# Substitutions in an antibody Fv against CitS

The target, from the sensor protein CitS of Halalkalibacterium halodurans: AQTHEFSNKLNTISGFLQLGKIDEAVDFIQKERKIQQEWIHFFIERVNDPTVSAVLLGKISQAQELGIDVDIDPSSQLLTPLQERQQELLVTMIGNLLENAFDALLASGIENKKIYISFTDMGDDFIFEVEDNGPGIPPQLMESIFEEGFSTKEGTHRGFGLALVKKAVHELGGAIFLEEGELGGACFVLTIPKHE

The starting Fv, with heavy (HC) and light (LC) chains each numbered sequentially: VH: EVQLVESGGGLVQPGGSLRLSCAASGFTFSNYAIHWVRQAPGKGLEWVARIYWSGGYTRYADSVKGRFTISADTSKNTAYLQMNSLRAEDTAVYYCARGGFRYPLDYWGQGTLVTVSS VL: DIQMTQSPSSLSASVGDRVTITCRASQSIYSYVAWYQQKPGKAPKLLIYAASSLQSGVPSRFSGSRSGTDFTLTISSLQPEDFATYYCQQYYSWPLTFGQGTKVEIK

The two are predicted to dock like this:
């Protein structure tokens, strides 16, 4: 139900941006999600893909509702055009990585929940990172967290998102891996070659 | 024209403190990171630290963690490197440079010399 | 930490020579490699970024290439002003790390 409703809102935002209706997109986002205009202008300037912008703005709004503080590396940019398949799969991967971070933080009991996002197109690959200040991933679980149906002890559907991300990034010739982050939690990195 | 100007270097005794400044002009400072990179006499380059304006996003080399603090003043377009508990091996020319997330160090200042000697 | 192993540590060459400097990363860093030129008493200057992209204002005799984790800076026809020390640097992961440098001396 939340995933279906989120997809509908994503399509609305993306539709306004694709039609060049920036004021309508801003109005919709502000009324639906109460996202500050500073973030909207940041994404308009730094992300040249309206669908990727829409998913990021939607997830930031969702994080606010969950009491999670989201910061984005201010030098992030995604100005290089995405191919249609890259866009479709990247949107899915971003959404799932952020949902994974929400789930980890909500389960953790940490009071000052934080997510750090960074992304770039300044090399041969698109790079996207999602880091949280949650409990992290124990080394003995690192290989298994990408397996379909993986769960650490909670809910039947918790592990499907990372497996989906791994399949999606592999279809694009890229990779997903876990890095040491400065926040002390998990830091997932996506790499997607610009050329297939 | 992008310009970065370091200042504040000098002679200091071991255990002492010094604050370096990096004044930036010719670009929108908040869209980039400012890095400090040092070079000991006759040696190669060593990255020290970097900062973004927003969110206090700092990173430090292990060799300086806990001793050095990088900060920035948005109103002055100036970054700072507070160096405490200085050691002889901190002797170097300190450069500030403009960079970012997976973005090269595309402009550098001329450097300021720090000498730690008794 | 990602180690950048640069070779040679120094070389001597004549004006007009083709000069090649190599750098090997200790792990995959994709094309997040920069090359810097540093003349005595001066700050480093960016020459190449993204392994092969030429920085604005840099002469076209400079070029860069990548093969896996091996990176190469080439000066196609060495000029007197190319006397300098050259550094590779990865900017894929923190901490940023540099090769140890290559001093190019003109005979």

All structures and binding changes described here are computed predictions, and none is measured.

## 1. HC Tyr52Ser/Tyr103Trp/Leu105Phe

The starting design, our first reference, has no reliable placement on CitS and thus no contacts to read. Does HC Tyr52Ser/Tyr103Trp/Leu105Phe change that?

Predicted binding stays just as poor. The placement remains uncertain, and the reference stands.

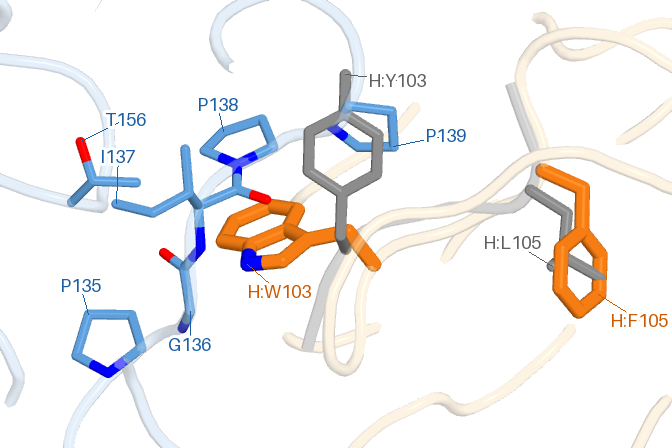
HC Tyr103Trp/Leu105Phe near target Ile137 and Pro138, with the reference laid onto the variant's pose, old side chains gray, new ones orange and target residues blue. In every panel, a dashed line is a polar contact in that particular model; only those that persist from model to model count as bonds in the text.

## 2. HC Tyr52Ser/Gly100Ser/Leu105Phe

What about HC Tyr52Ser/Gly100Ser/Leu105Phe, which gives a glycine in CDR-H3 a small polar side chain?

Again the prediction is no better, and the Fv finds no definite site. Nothing carries forward.

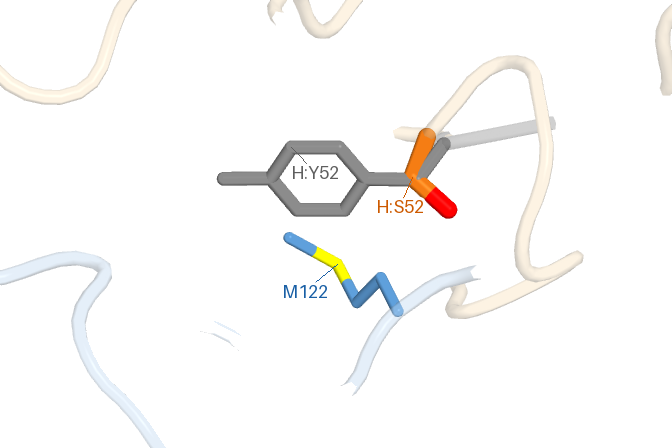
HC Tyr52Ser near target Met122, with the reference laid onto the variant's pose.

## 3. HC Ala33Tyr/Tyr52Ser

HC Ala33Tyr/Tyr52Ser adds a ring to CDR-H1 and removes one from CDR-H2. Still without contacts to go on, what would you expect?

The result is a large predicted gain, and this variant becomes the reference. HC Tyr33 lies against target Asp73, a loop residue, and hydrogen-bonds to it, while HC Ser52 makes no lasting contact. The new ring may anchor the Fv, though removing the old one could also matter.

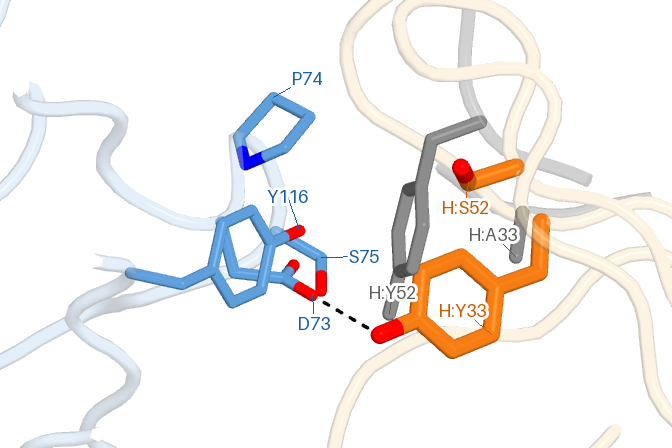
HC Ala33Tyr/Tyr52Ser with target Asp73, Pro74, Ser75 and Tyr116.

## 4. HC Tyr33Ala/Ile34Met

HC Tyr33 holds target Asp73, while HC Ile34 has no regular partner on CitS. How does HC Tyr33Ala/Ile34Met fare?

It suffers a large predicted loss and no longer docks convincingly. Alanine's methyl group cannot hydrogen-bond to a carboxylate, which is a likely cause, although the methionine may contribute.

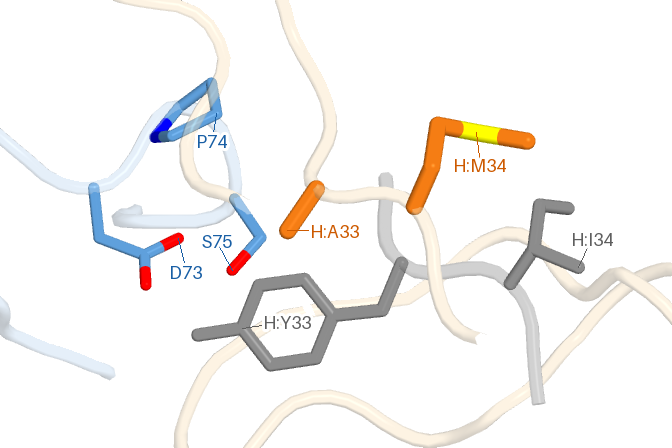
HC Tyr33Ala/Ile34Met with target Asp73, Pro74 and Ser75.

## 5. HC Thr58His/Pro104Trp and LC Ser31Arg

HC Thr58 grazes target Glu182, HC Pro104 rests on target Met122, and LC Ser31 sits against target Asp124, hydrogen-bonding to its backbone. What follows from HC Thr58His/Pro104Trp with LC Ser31Arg?

A large predicted loss follows, leaving no trustworthy pose. All three side chains grow, so crowding is plausible, but none can be blamed individually.

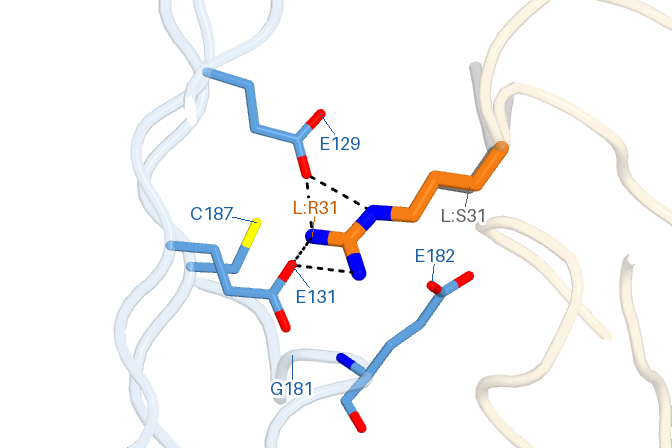
LC Ser31Arg near target Glu129, Glu131 and Glu182, with the reference laid onto the variant's pose.

## 6. HC Tyr33Ala/Tyr103His/Leu105Phe

HC Tyr33 engages target Asp73, HC Tyr103 leans on target Met122, and HC Leu105 has no stable contact. Where does HC Tyr33Ala/Tyr103His/Leu105Phe lead?

Probably to a predicted loss, so the reference stays. None of the new residues keeps hold of CitS, and the Fv shifts. HC Arg50 loses its salt bridge to target Glu182, and HC Tyr57 leaves target Glu182 and Leu183. The replaced tyrosines may therefore help position the wider interface.

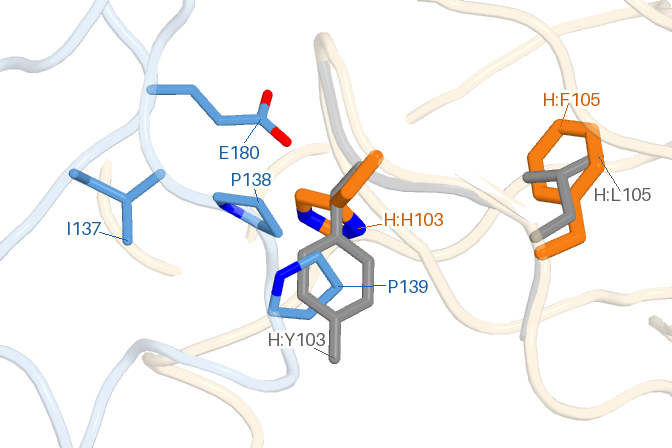
HC Tyr103His/Leu105Phe near target Ile137, Pro138 and Glu180, with the reference laid onto the variant's pose.

## 7. HC Asn31Ser/Tyr33Ala

HC Asn31 only brushes target Pro74 and Ser75, beside the bond from HC Tyr33 to target Asp73. What does HC Asn31Ser/Tyr33Ala do?

The predicted loss is large, and the placement becomes uncertain. Every variant restoring HC Ala33 has now fared worse, or probably so, with different companions, which points to this position as the shared cause.

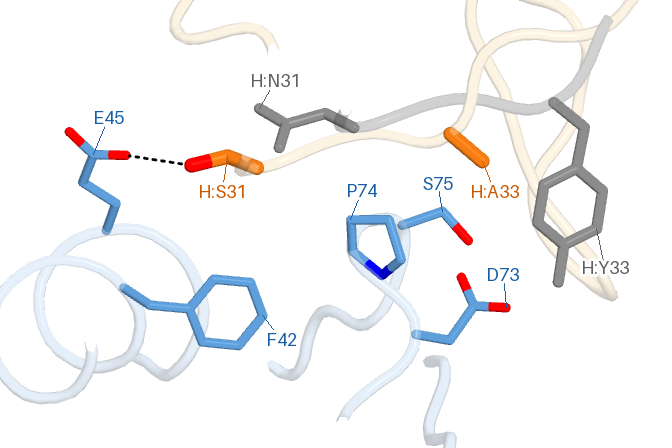
HC Asn31Ser/Tyr33Ala with target Asp73, Pro74 and Ser75.

## 8. HC Tyr33His/Trp53Pro and LC Tyr91His

HC Tyr33 bonds to target Asp73, HC Trp53 lacks a consistent partner, and LC Tyr91 just reaches target Met122. How would you judge HC Tyr33His/Trp53Pro with LC Tyr91His?

This is a predicted gain, and all three substitutions enter the reference. HC His33 preserves the packing and hydrogen bond with target Asp73, suggesting that either polar ring serves. HC Pro53 and LC His91 touch as little as their predecessors, while HC Tyr57 gains a hydrogen bond to target Asp71. The contacts do not reveal which substitution helps.

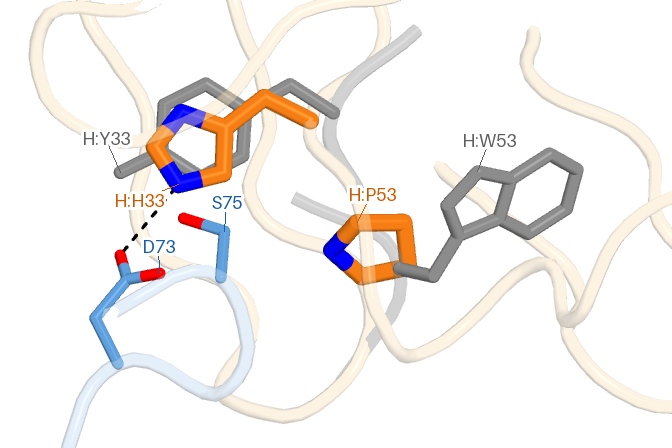
HC Tyr33His/Trp53Pro with target Asp73 and Ser75.

## 9. HC Gly55Lys and LC Gln55Glu/His91Tyr

Neither HC Gly55 nor LC Gln55 engages CitS steadily, and LC His91 skims target Met122. What comes of HC Gly55Lys with LC Gln55Glu/His91Tyr?

Predicted binding is about level, and the reference is retained. HC Lys55 forms a salt bridge with target Asp71, and LC Tyr91 hydrogen-bonds to the backbone of target Met122. However, HC Tyr57 loses its hydrogen bonds to target Asp71 and Lys114, so the changes may cancel.

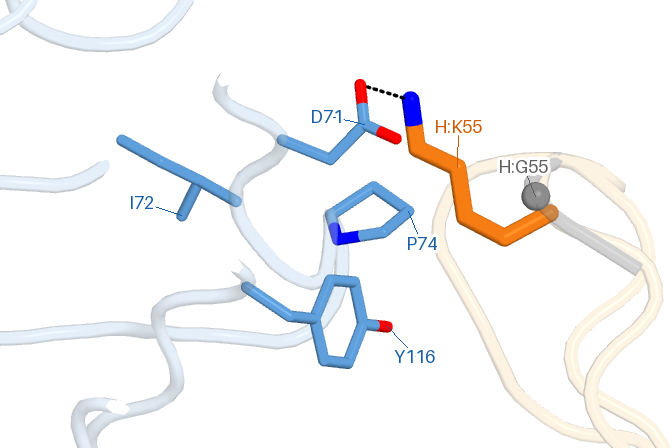
HC Gly55Lys with target Asp71 and Tyr116.

## 10. HC Phe101Tyr/Tyr103Trp

HC Phe101 covers target strand residues Ser118, Phe119, Thr120, Ile127 and Glu129, and its backbone bonds to target Ser75. HC Tyr103 lies against target Ser75 and Met122, hydrogen-bonding to Gln77 and the Ser75 backbone. What happens with HC Phe101Tyr/Tyr103Trp?

A predicted gain makes this the reference. HC Tyr101 keeps most of the packing, apart from target Ile127, and adds a hydrogen bond to target Glu129. HC Trp103 retains the packing without the hydrogen bonds, and HC Tyr57 loses its bond to target Asp71. A hydroxyl facing a carboxylate, perhaps aided by the broader indole, seems to outweigh these costs.

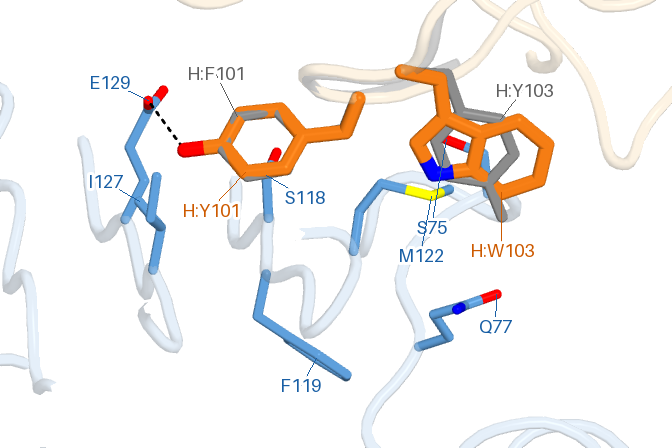
HC Phe101Tyr/Tyr103Trp with target Ser75, Gln77, Met122 and Glu129.

## 11. HC Tyr101Phe/Leu105Phe

HC Tyr101 now bonds to target Glu129, while HC Leu105 still has no firm contact. Does HC Tyr101Phe/Leu105Phe make a difference?

It brings a slight predicted loss. HC Phe101 regains target Ile127 but cannot hydrogen-bond to Glu129, and HC Phe105 finds no partner. This fits a modest contribution from the hydroxyl, though the two substitutions are not separated.

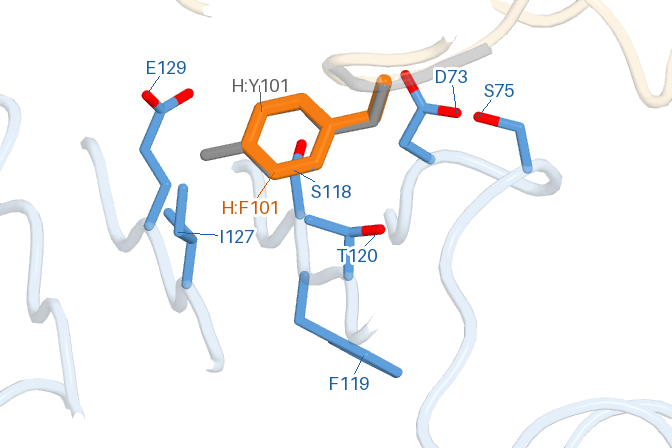
HC Tyr101Phe with target Ser118, Thr120, Ile127 and Glu129.

## 12. HC His33Lys and LC Tyr32Trp

HC His33 pairs with target Asp73. LC Tyr32 nestles against target Thr120, Gly123 and Ile127, hydrogen-bonding to the backbone at Gly123 and Asp125. How does CitS receive HC His33Lys with LC Tyr32Trp?

With a large predicted loss, and no dependable pose. Lysine complements aspartate in charge but lacks a ring, and tryptophan is bulkier than tyrosine and lacks its hydroxyl. Either change could be responsible.

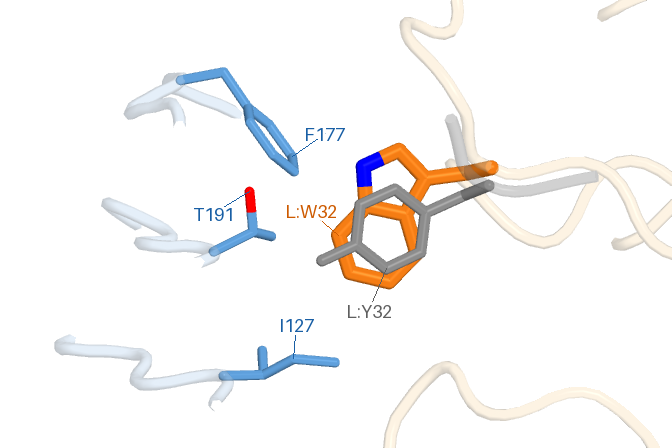
LC Tyr32Trp near target Ile127, Phe177 and Thr191, with the reference laid onto the variant's pose.

## 13. HC Asn31Asp and LC Ser53Lys

HC Asn31 bonds backbone to backbone with target Ser75, and LC Ser53 has no persistent contact. What do the charges of HC Asn31Asp and LC Ser53Lys bring?

The prediction hardly moves, and neither is kept. HC Asp31 preserves the backbone bond. LC Lys53 bonds to the backbone of target Met122 but approaches the like charge of target Lys194. HC Tyr57 gains contact with target Asp71, and the HC Thr58 backbone with target Glu182, while HC Arg50 and Arg59 lose their salt bridges to that glutamate. These exchanges plausibly balance.

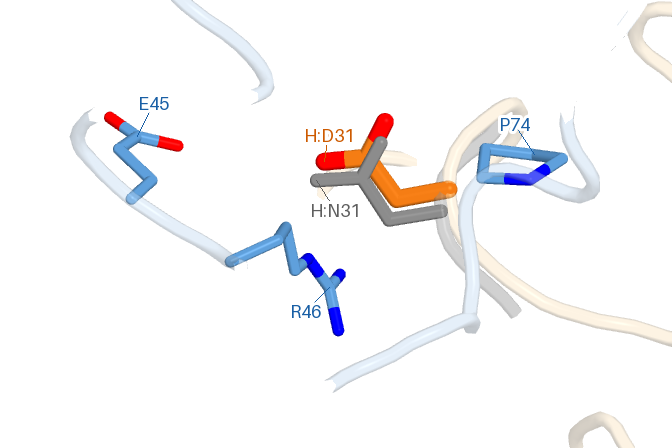
HC Asn31Asp with target Glu45, Arg46 and Pro74.

## 14. HC Asn31Asp/Gly55His

With HC Asn31 bonded to the backbone of target Ser75 and HC Gly55 unengaged, what do you expect of HC Asn31Asp/Gly55His?

Predicted binding is essentially unchanged, so the reference holds. HC Asp31 now only grazes target Arg46, Pro74 and Ser75. HC His55 settles against target Asp71 and Tyr116, and LC Arg66 gains a salt bridge to target Asp124, perhaps offsetting the lost backbone bond.

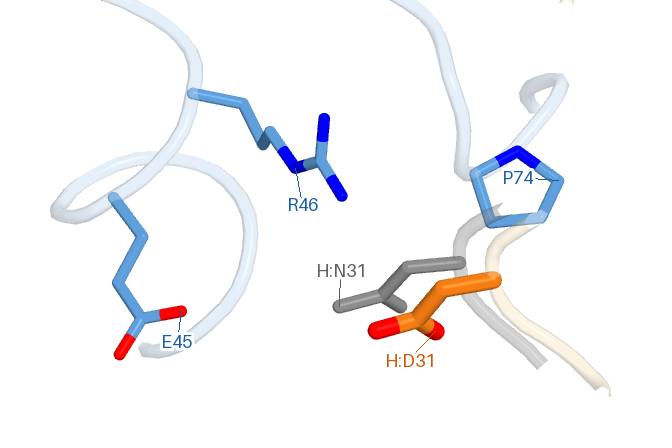
HC Asn31Asp beside target Glu45, Arg46 and Pro74.

## What CitS asks of a binder

The best design is variant 10, a large predicted gain over the start, with a confidently modelled interface. It carries HC Ala33His/Tyr52Ser/Trp53Pro/Phe101Tyr/Tyr103Trp and LC Tyr91His.

Its sequence: VH: EVQLVESGGGLVQPGGSLRLSCAASGFTFSNYHIHWVRQAPGKGLEWVARISPSGGYTRYADSVKGRFTISADTSKNTAYLQMNSLRAEDTAVYYCARGGYRWPLDYWGQGTLVTVSS VL: DIQMTQSPSSLSASVGDRVTITCRASQSIYSYVAWYQQKPGKAPKLLIYAASSLQSGVPSRFSGSRSGTDFTLTISSLQPEDFATYYCQQHYSWPLTFGQGTKVEIK

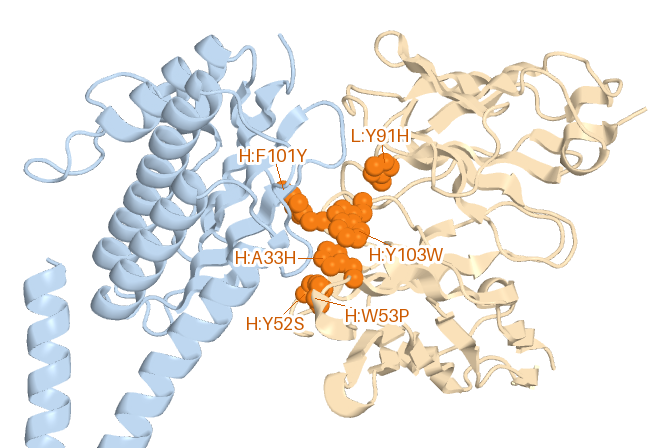
The whole final complex, with the target pale blue, the binder pale orange and side chains that differ from the start as orange spheres.

The predictions favor a hydrogen-bonding ring, histidine or tyrosine, at HC 33 against target Asp73. They favor an aromatic at HC 101 across the target's strands, probably tyrosine for its bond to Glu129, with HC Trp103 and Pro104 against target Met122.

Around this core, HC Arg50 and Arg59 pair with target Glu182, HC Arg102 pairs with target Glu129 and Glu179, and HC Tyr57 and LC Tyr30 add packing, though none of these is varied. Small, polar LC Ser31 and aromatic LC Tyr32 hydrogen-bond to the target backbone from Gly123 to Asp125.

The predictions disfavor alanine at HC 33, lysine there combined with LC Trp32, and joint enlargement of HC 58, HC 104 and LC 31. New contacts from HC 55 or LC 53 bring no net predicted gain in the combinations tried, where existing bonds are lost in exchange.